# Side-chain chemistry at the interface of a minibinder and a DUF4783 protein

The target is a DUF4783 domain-containing protein from Bacteroidota, and the sequence used here may represent only one domain of it.

Target sequence: MVIRSMFSNKKTLFNSVAVFWVLSLMVLPQATQAQDQPTDSVDRIVVHALLNANADELSATFYEKIDLVLPKQKGMFSKSQSKFILMSFFREHKPESYVELSRNFSNGSKFVVGQLISGPHTYRICYLVKREEEQQVIYQFSIEE

The binding site lies almost entirely on β-strands and mixes hydrophobic, polar and charged side chains. A 91-residue minibinder meets it mainly through helices 4 and 5.

Starting binder sequence: DKEFERVIKSSGRPVDPEPTRETVKKFFEALEKGDEEKGKKALRELKKGLLLSIILILFFVYAKENGIDFDKVRRFYLRIRRKVEEEERRQ

The two are predicted to dock like this:
């Protein structure tokens, strides 16, 4: 098979490069978040906080009472209680990588699903974002295996 | 309809969409009637095959498809979940 015949036909090679660039843009979360509208600041904060094991930054996105679901603990907690619970979790299960898997929208609310890798564990991250006036806050946050 | 199935398929769990949708429907009927025992039964059944986060997403999608206020669903879910968990601790 002669790859050079496709290359000497610049149309084929050019199309392959263009497809790669377009696909790369479509894979980026920012490109797909046009459906989510407007501010993605909460989602960016969640990603940054998870990748840096920053419980302060993560809990700053929480409503004053949040449903927090972790492998060994769940219930309604204050923002400050949630911070200490997440600090303990990150200390025992240091995040190594995080990727968003999907999101679902309805009537000013959004569920986001992601995958967190920590050592031998593959955790499913799920959180509910609600828009309160001009502010987005998290009312539900879960880490499950 | 297709979004509900997609959530189940992406869950990685070996559960069938049609029986699962019927159990979700029973949970919503329980919400409508204020029937906590029916709500607990439905939630226990869902928990056999699904993570709590997936259950709540299925409720979100079902509420969206049927024009139901998700805030009402979530409040009922939290109440029912607490009762189910209390009963599990006593066993």
């Amino acid at each position: 098979m002669v790859i050079r015949s496709m290359f000497s036909n610049k149309k084929t090679l050019f199309n392959s490069v263009a497809v790669f660039w377009v696909l790369s843009l479509m894979v980026l979360p920012q490109a797909t978040q046009a459906q989510d509208q407007p501010t993605d600041s909460v989602d960016r904060i969640v990603v940054h906080a998870l990748l840096n094991a920053n419980a302060d930054e993560l809990s700053a996105t929480f409503y004053e009472k949040i449903d927090l679901v972790l492998p060994k603990q769940k219930g309604m907690f204050s923002k400050s209680q949630s911070k200490f619970i997440l600090m303990s979790f990150f200390r025992e299960h240091k995040p190594e990588s995080y990727v968003e898997l999907s999101r679902n929208f309805s009537n000013g609310s959004k569920f986001v699903v992601g995958q967190l890798i920590s050592g031998p564990h593959t955790y499913r991250i799920c959180y509910l974002v609600k828009r309160e006036e001009e502010q987005q806050v998290i009312y539900q946050f879960s880490i499950e295996e | 309809d297709k979004e509900f199935e997609r959530v189940i398929k992406s869950s990685g769990r070996p559960v069938d969409p049609e029986p699962t949708r019927e159990t979700v429907k029973k949970f919503f009927e329980a919400l409508e009637k204020g029937d906590e025992e029916k709500g607990k039964k439905a939630l226990r059944e869902l928990k056999k095959g699904l993570l709590l986060s997936i259950i709540l997403i299925l409720f979100f999608v079902y509420a969206k498809e049927n024009g139901i206020d998700f805030d009402k669903v979530r409040r009922f879910y939290l109440r029912i979940r607490r009762k189910v968990e209390e009963e599990e601790r006593r066993q």

All structures and binding effects described here are computed, not measured. Each step mutates the template, meaning the best design so far, and is judged against it.

## 1. S10→A and L56→M

Binder S10, in helix 1, makes a backbone hydrogen bond to target R124, while binder L56, in helix 4, rests against target F111 and Q140. The predicted binding outlook for the pair is strongly negative, and the template stands.

A10 only grazes R124, whereas M56 keeps leucine's partners. The weakened contact or methionine's greater flexibility could be responsible, but the two cannot be separated.

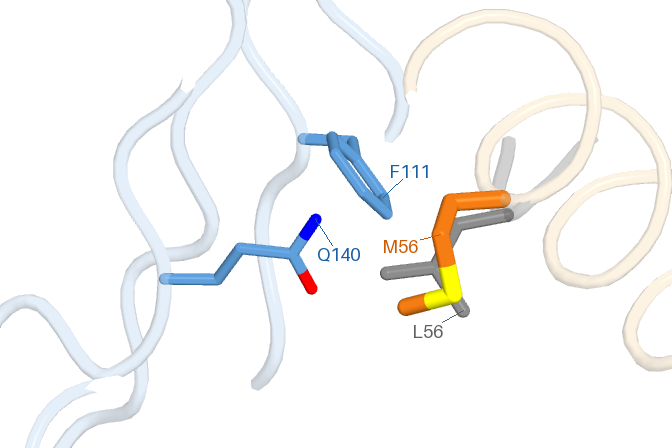
Binder L56→M beside target F111 and Q140, with the old side chain gray, the new one orange and target residues blue. In every panel, a dashed line is a polar contact in that particular model; the text counts only contacts that most of the models share.

## 2. I54→V

Binder I54, in helix 4, lies against target R124. The prediction for valine is enhanced binding, and this variant becomes the template.

V54 still touches R124, and neighbouring binder S53 gains a hydrogen bond to that arginine, although binder F70 loses target L128. The benefit may come indirectly, through the new serine bond.

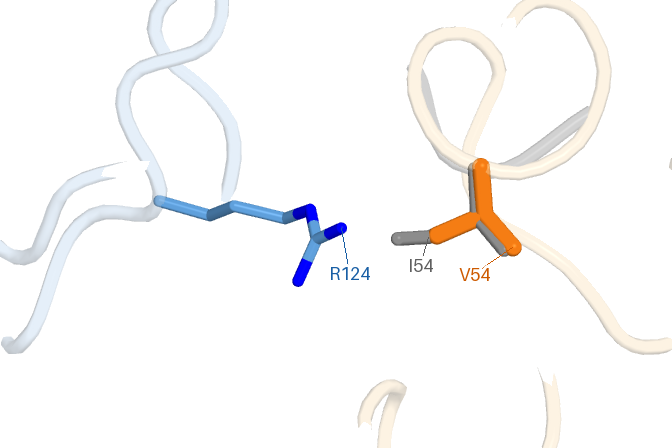
Binder I54→V beside target R124.

## 3. V54→Q

Binder V54, which contacts target R124, is exchanged for glutamine. In the model, this variant binds about as tightly as the template, so valine stays.

Q54 also leans on R124, and binder F70 regains target L128. Since a longer, polar residue serves equally well, small size alone is unlikely to explain the previous gain.

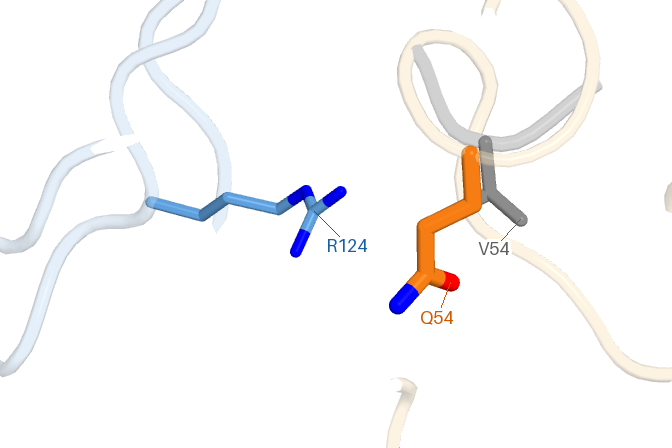
Binder V54→Q beside target R124.

## 4. F70→Y

Binder F70, in helix 5, sits against target F111. The model estimates that tyrosine greatly diminishes binding, and the mutation is dropped.

Y70 touches both F111 and L128 of the target, but binder R74 loses its hydrogen bond to target Q140. A hydroxyl is costly to bury without a partner, and it may be poorly accommodated on this hydrophobic patch.

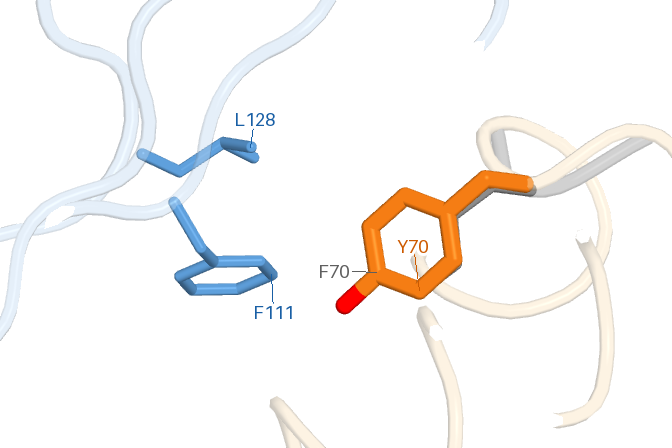
Binder F70→Y with target F111 and L128.

## 5. L52→R and D71→L

Binder L52, in helix 4, lies along target K74 and hydrogen-bonds through its backbone to target E144. Binder D71, in helix 5, forms a salt bridge with target K130. Together, the mutations give a sharply negative computed outlook, and neither is kept.

R52 bridges to target D67 and touches target V69, but it brings positive charge close to K74 and loses the backbone bond. L71 touches K130 without pairing with its charge, and binder S53 releases target R124. Repulsion and lost polar contacts plausibly outweigh the new bridge.

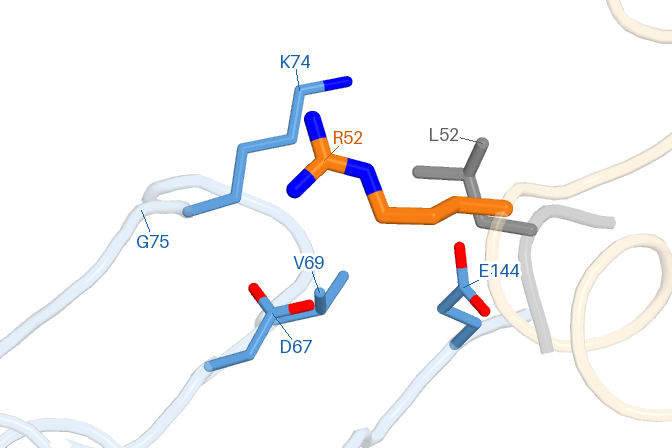
Binder L52→R among target D67, V69, K74 and E144.

## 6. L52→F and R74→K

Binder L52 contacts target K74 and E144. Binder R74, in helix 5, rests on target Y139 and Q140, hydrogen-bonding to the backbone of the former and to the latter. The pair is predicted to reduce binding severely, leaving the template unchanged.

F52 preserves leucine's contacts. The new binder lysine bridges to target D67 and touches target L128 and Q140, but gives up Y139 and arginine's hydrogen bonds. Binder S53 again releases target R124. These losses may matter, though neither mutation can be singled out.

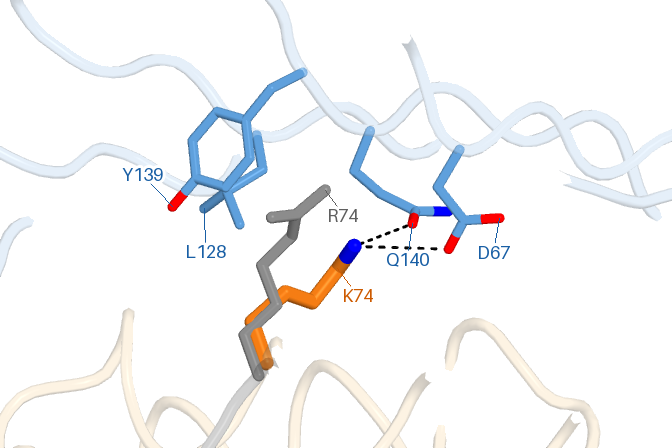
Binder R74→K among target D67, L128, Y139 and Q140.

## 7. F60→Y

Binder F60, in helix 4, nestles among target N104, F105, S106, S109 and F111. The tyrosine variant is expected to bind less tightly than the template and is set aside.

Y60 hydrogen-bonds to the target backbone at N104, S106 and S109, and to the S109 side chain. Elsewhere, binder S53 loses its bond to target R124, and binder R74 loses target Q140. The cost may lie in these distant changes more than in the local fit.

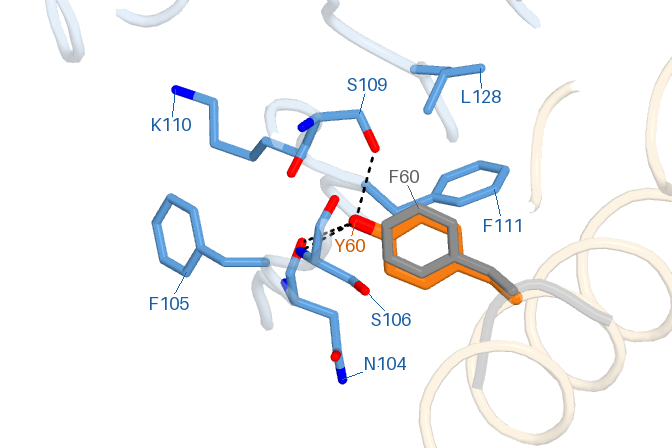
Binder F60→Y with target N104, F105, S106, S109 and F111.

## 8. I57→Q and R74→F

Binder I57, in helix 4, contacts target F111 and C126, while binder R74 packs and hydrogen-bonds at target Y139 and Q140. The model estimates that the pair boosts binding, and both mutations enter the template.

Q57 keeps F111 and trades C126 for a hydrogen bond to target R124. F74 lays its ring against target L128, Y139 and Q140. Binder L56 and F60 also gain L128, although binder F70 leaves F111. Fuller hydrophobic burial around L128 and further bonding to R124 could both contribute, so the credit belongs to the pair.

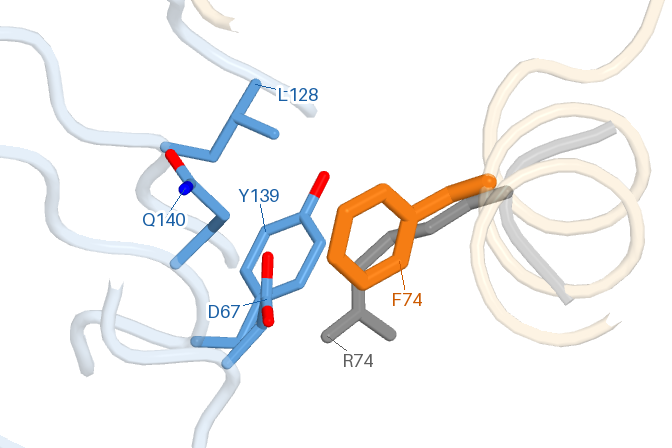
Binder R74→F among target D67, L128, Y139 and Q140.

## 9. V54→T and Q57→E

Binder V54 rests on target R124, and binder Q57 hydrogen-bonds to it while touching target F111. The predicted outlook for this pair is neutral, and the template is retained.

T54 makes only marginal contact with R124, while E57 forms a salt bridge with it and keeps F111. The effects might cancel, or each might simply be small.

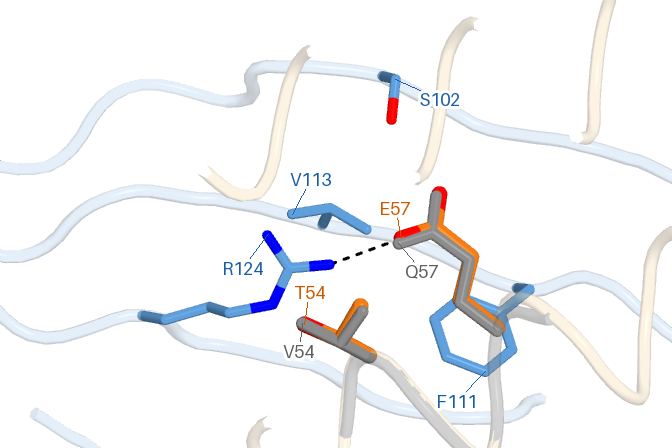
Binder V54→T and Q57→E near target F111 and R124.

## 10. E3→Y and D69→Q

Binder E3, in helix 1, hydrogen-bonds to target N104, and binder D69, in a loop, just brushes target N107. The computed verdict is essentially unchanged binding, so neither mutation is adopted.

Y3 finds no stable partner, whereas Q69 settles against N107. Both positions appear peripheral, where exposed side chains often contribute little.

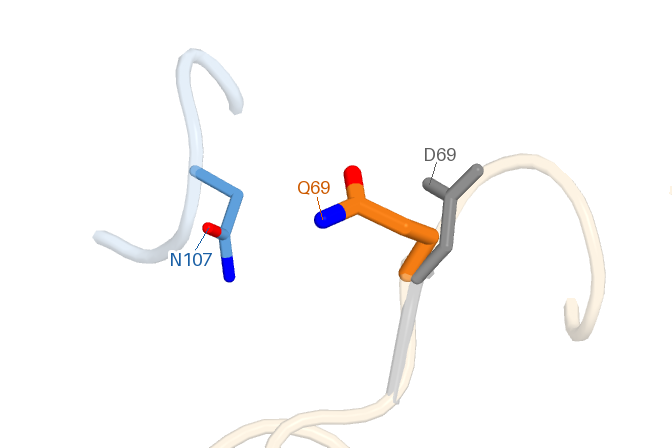
Binder D69→Q beside target N107.

## 11. Q57→E

Binder Q57, which touches target F111 and hydrogen-bonds to target R124, now changes by itself. Taken alone, Q57→E is expected to bind about as tightly as the template, and glutamine stays.

E57 keeps F111 and makes a salt bridge with R124. The cost of stripping water from a carboxylate may offset the added attraction. Read with step 9, this also suggests that threonine at binder position 54 has little effect.

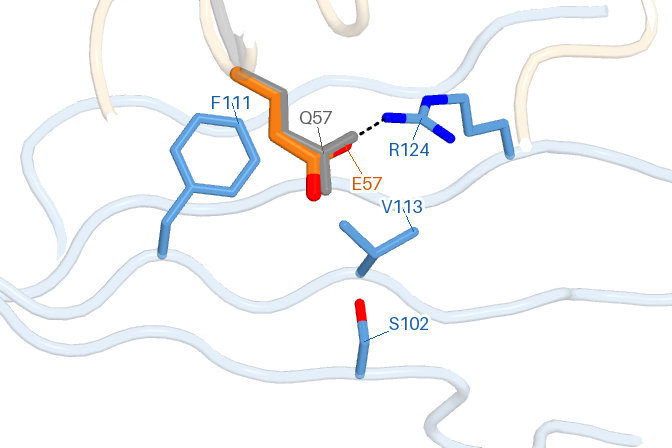
Binder Q57→E near target F111 and R124.

## 12. S53→A and L56→N

Binder S53, in helix 4, hydrogen-bonds to target R124 and E144 and touches target C126. Binder L56 covers target F111, L128 and Q140. The model estimates diminished binding for the pair, which is discarded.

A53 keeps C126 and a backbone bond to E144, but has no hydroxyl for the side-chain bonds. N56 hydrogen-bonds to Q140 while losing L128, and binder Q57 releases R124. Either the thinner polar network or the reduced hydrophobic cover could explain the decline.

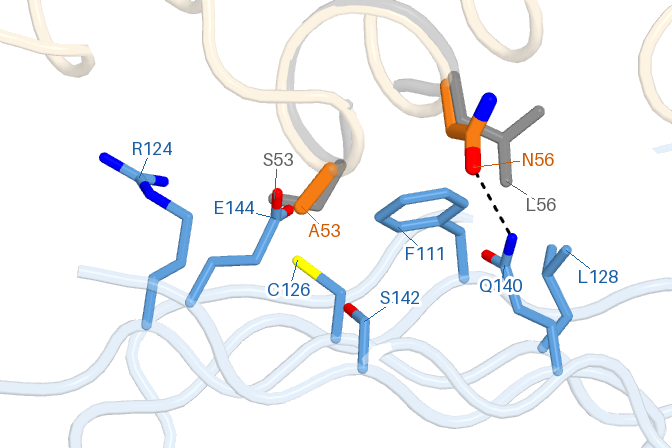
Binder S53→A and L56→N with target F111, R124, C126, L128, Q140 and E144.

## 13. R81→N and E85→Y

In helix 5, binder R81 forms a salt bridge with target D67, and binder E85 forms another with target K74. The predicted outlook for replacing both is strongly negative, and the template stands.

N81 and Y85 each hydrogen-bond to D67, and Y85 also touches target G75. The binder shifts on the target, and its L52 moves from target K74 to V69. The charge pairs probably help hold this end of the interface in register.

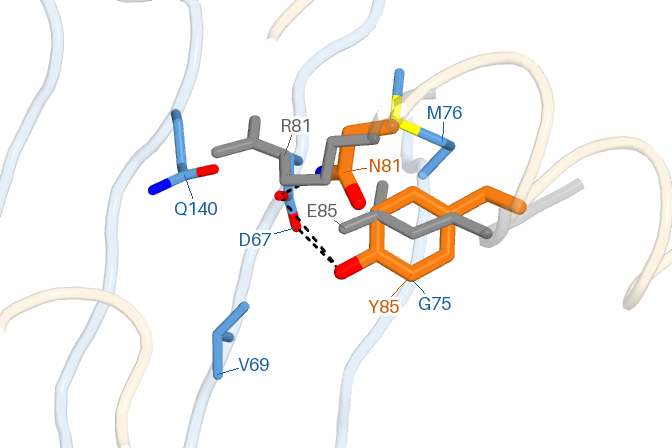
Binder R81→N and E85→Y near target D67 and G75, with the old binder superimposed on the new pose.

## 14. F60→Y

Binder F60 now contacts target N104, F105, S106, S109, K110, F111 and L128. On this template, tyrosine is predicted to leave binding about the same, and phenylalanine is kept.

Y60 hydrogen-bonds to target S106 and S109, this time without losses elsewhere in the binder. The contrast with step 7 suggests that the hydroxyl's cost depends on the surrounding residues. In neither setting do its new bonds bring a predicted gain.

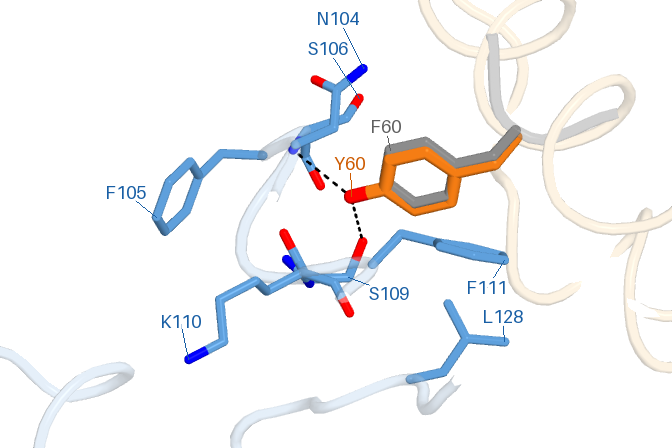
Binder F60→Y with target N104, S106, S109, F111 and L128.

## 15. E85→I

Binder E85 lies against target K74 and pairs with its charge. Taken alone, the isoleucine variant is modelled as binding less tightly than the template, so glutamate stays.

I85 touches target G75 and M76 instead. As in step 13, the binder shifts and its L52 leaves K74. Because binder R81 is unmutated here, the result points to the E85 salt bridge as a likely positional anchor.

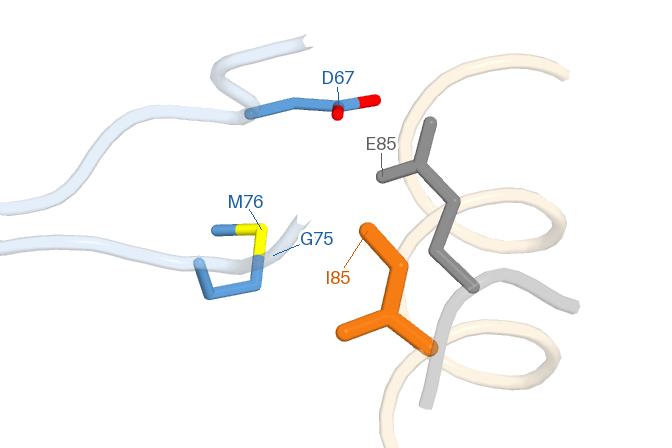
Binder E85→I near target G75 and M76, with the old binder superimposed on the new pose.

## 16. E3→G

Binder E3, hydrogen-bonded to target N104, is reduced to glycine. The model estimates no appreciable change in binding, and the template is retained.

G3 makes no lasting target contact, while binder K64 gains packing against target F105. The bond from position 3 appears dispensable, in agreement with step 10.

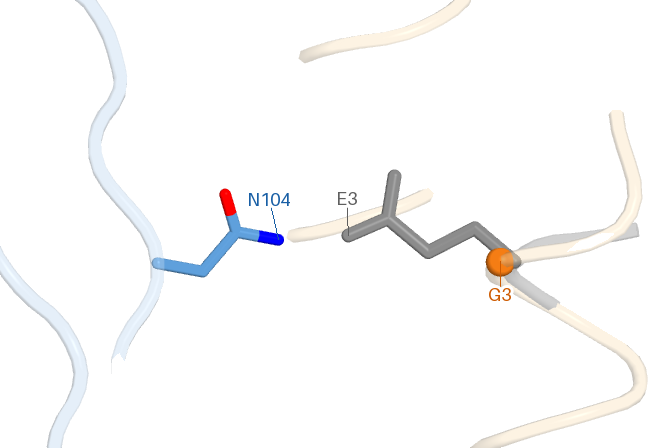
Binder E3→G near target N104.

## 17. E3→A and V54→Y

Binder E3 hydrogen-bonds to target N104, and binder V54 rests on target R124. The predicted outlook for the pair is neutral, and neither mutation is carried forward.

A3 has no persistent partner. Y54 both packs against R124 and hydrogen-bonds to it, while binder L51 loses target E145. Position 54 seems to accept very different side chains, and its contacts do not explain why the original isoleucine fares less well.

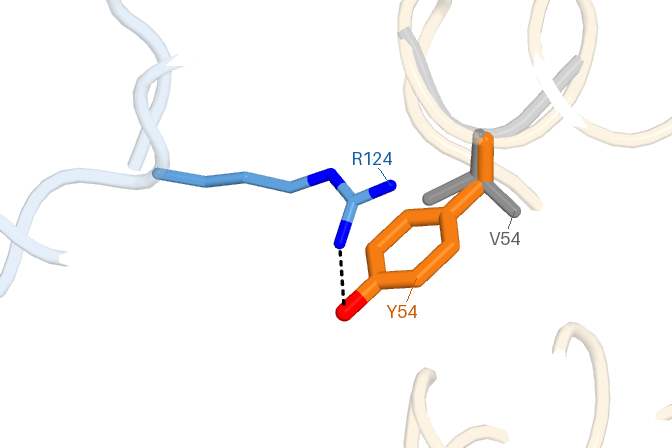
Binder V54→Y beside target R124.

## The resulting design and what the target favors

The best design is the template from step 8, carrying I54→V, I57→Q and R74→F. It is predicted to bind far better than the starting design, with a confidently modelled interface.

Final binder sequence: DKEFERVIKSSGRPVDPEPTRETVKKFFEALEKGDEEKGKKALRELKKGLLLSVILQLFFVYAKENGIDFDKVFRFYLRIRRKVEEEERRQ

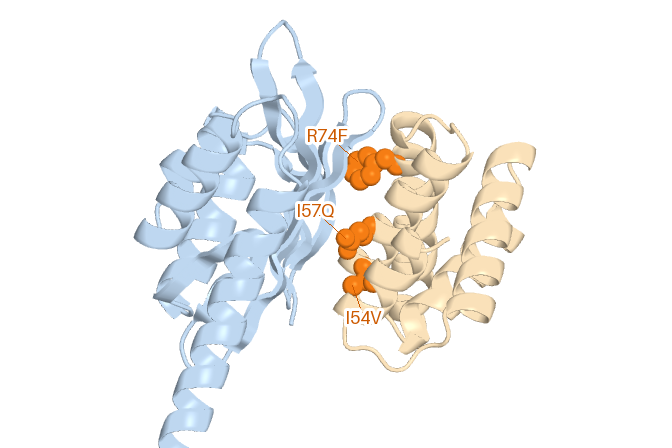
The final complex, with the target pale blue, the binder pale orange and side chains that differ from the start as orange spheres.

The predictions favor a hydrophobic centre, with binder L56, F60, F70 and F74 covering the patch around target F111, L128 and Y139. Tyrosine is strongly disfavored at binder position 70 and at best neutral at 60. Leucine remains the supported choice at binder positions 52 and 56, although alternatives appear only in double mutants.

Around this centre, they favor matched polar partners: a serine at binder position 53 for target R124 and E144, and glutamine or glutamate at 57 for R124. Binder E85 and R81 complement target K74 and D67, with the more direct evidence for E85. Binder D71, opposite target K130, is worth keeping, though it is never tested alone.

Binder position 3, and probably 69, leave room for variation, and 54 accepts valine, glutamine, threonine or tyrosine. The predictions argue against placing positive charge beside target K74, exchanging the helix 5 salt bridges for neutral contacts, and adding local hydrogen bonds at the expense of established interactions elsewhere.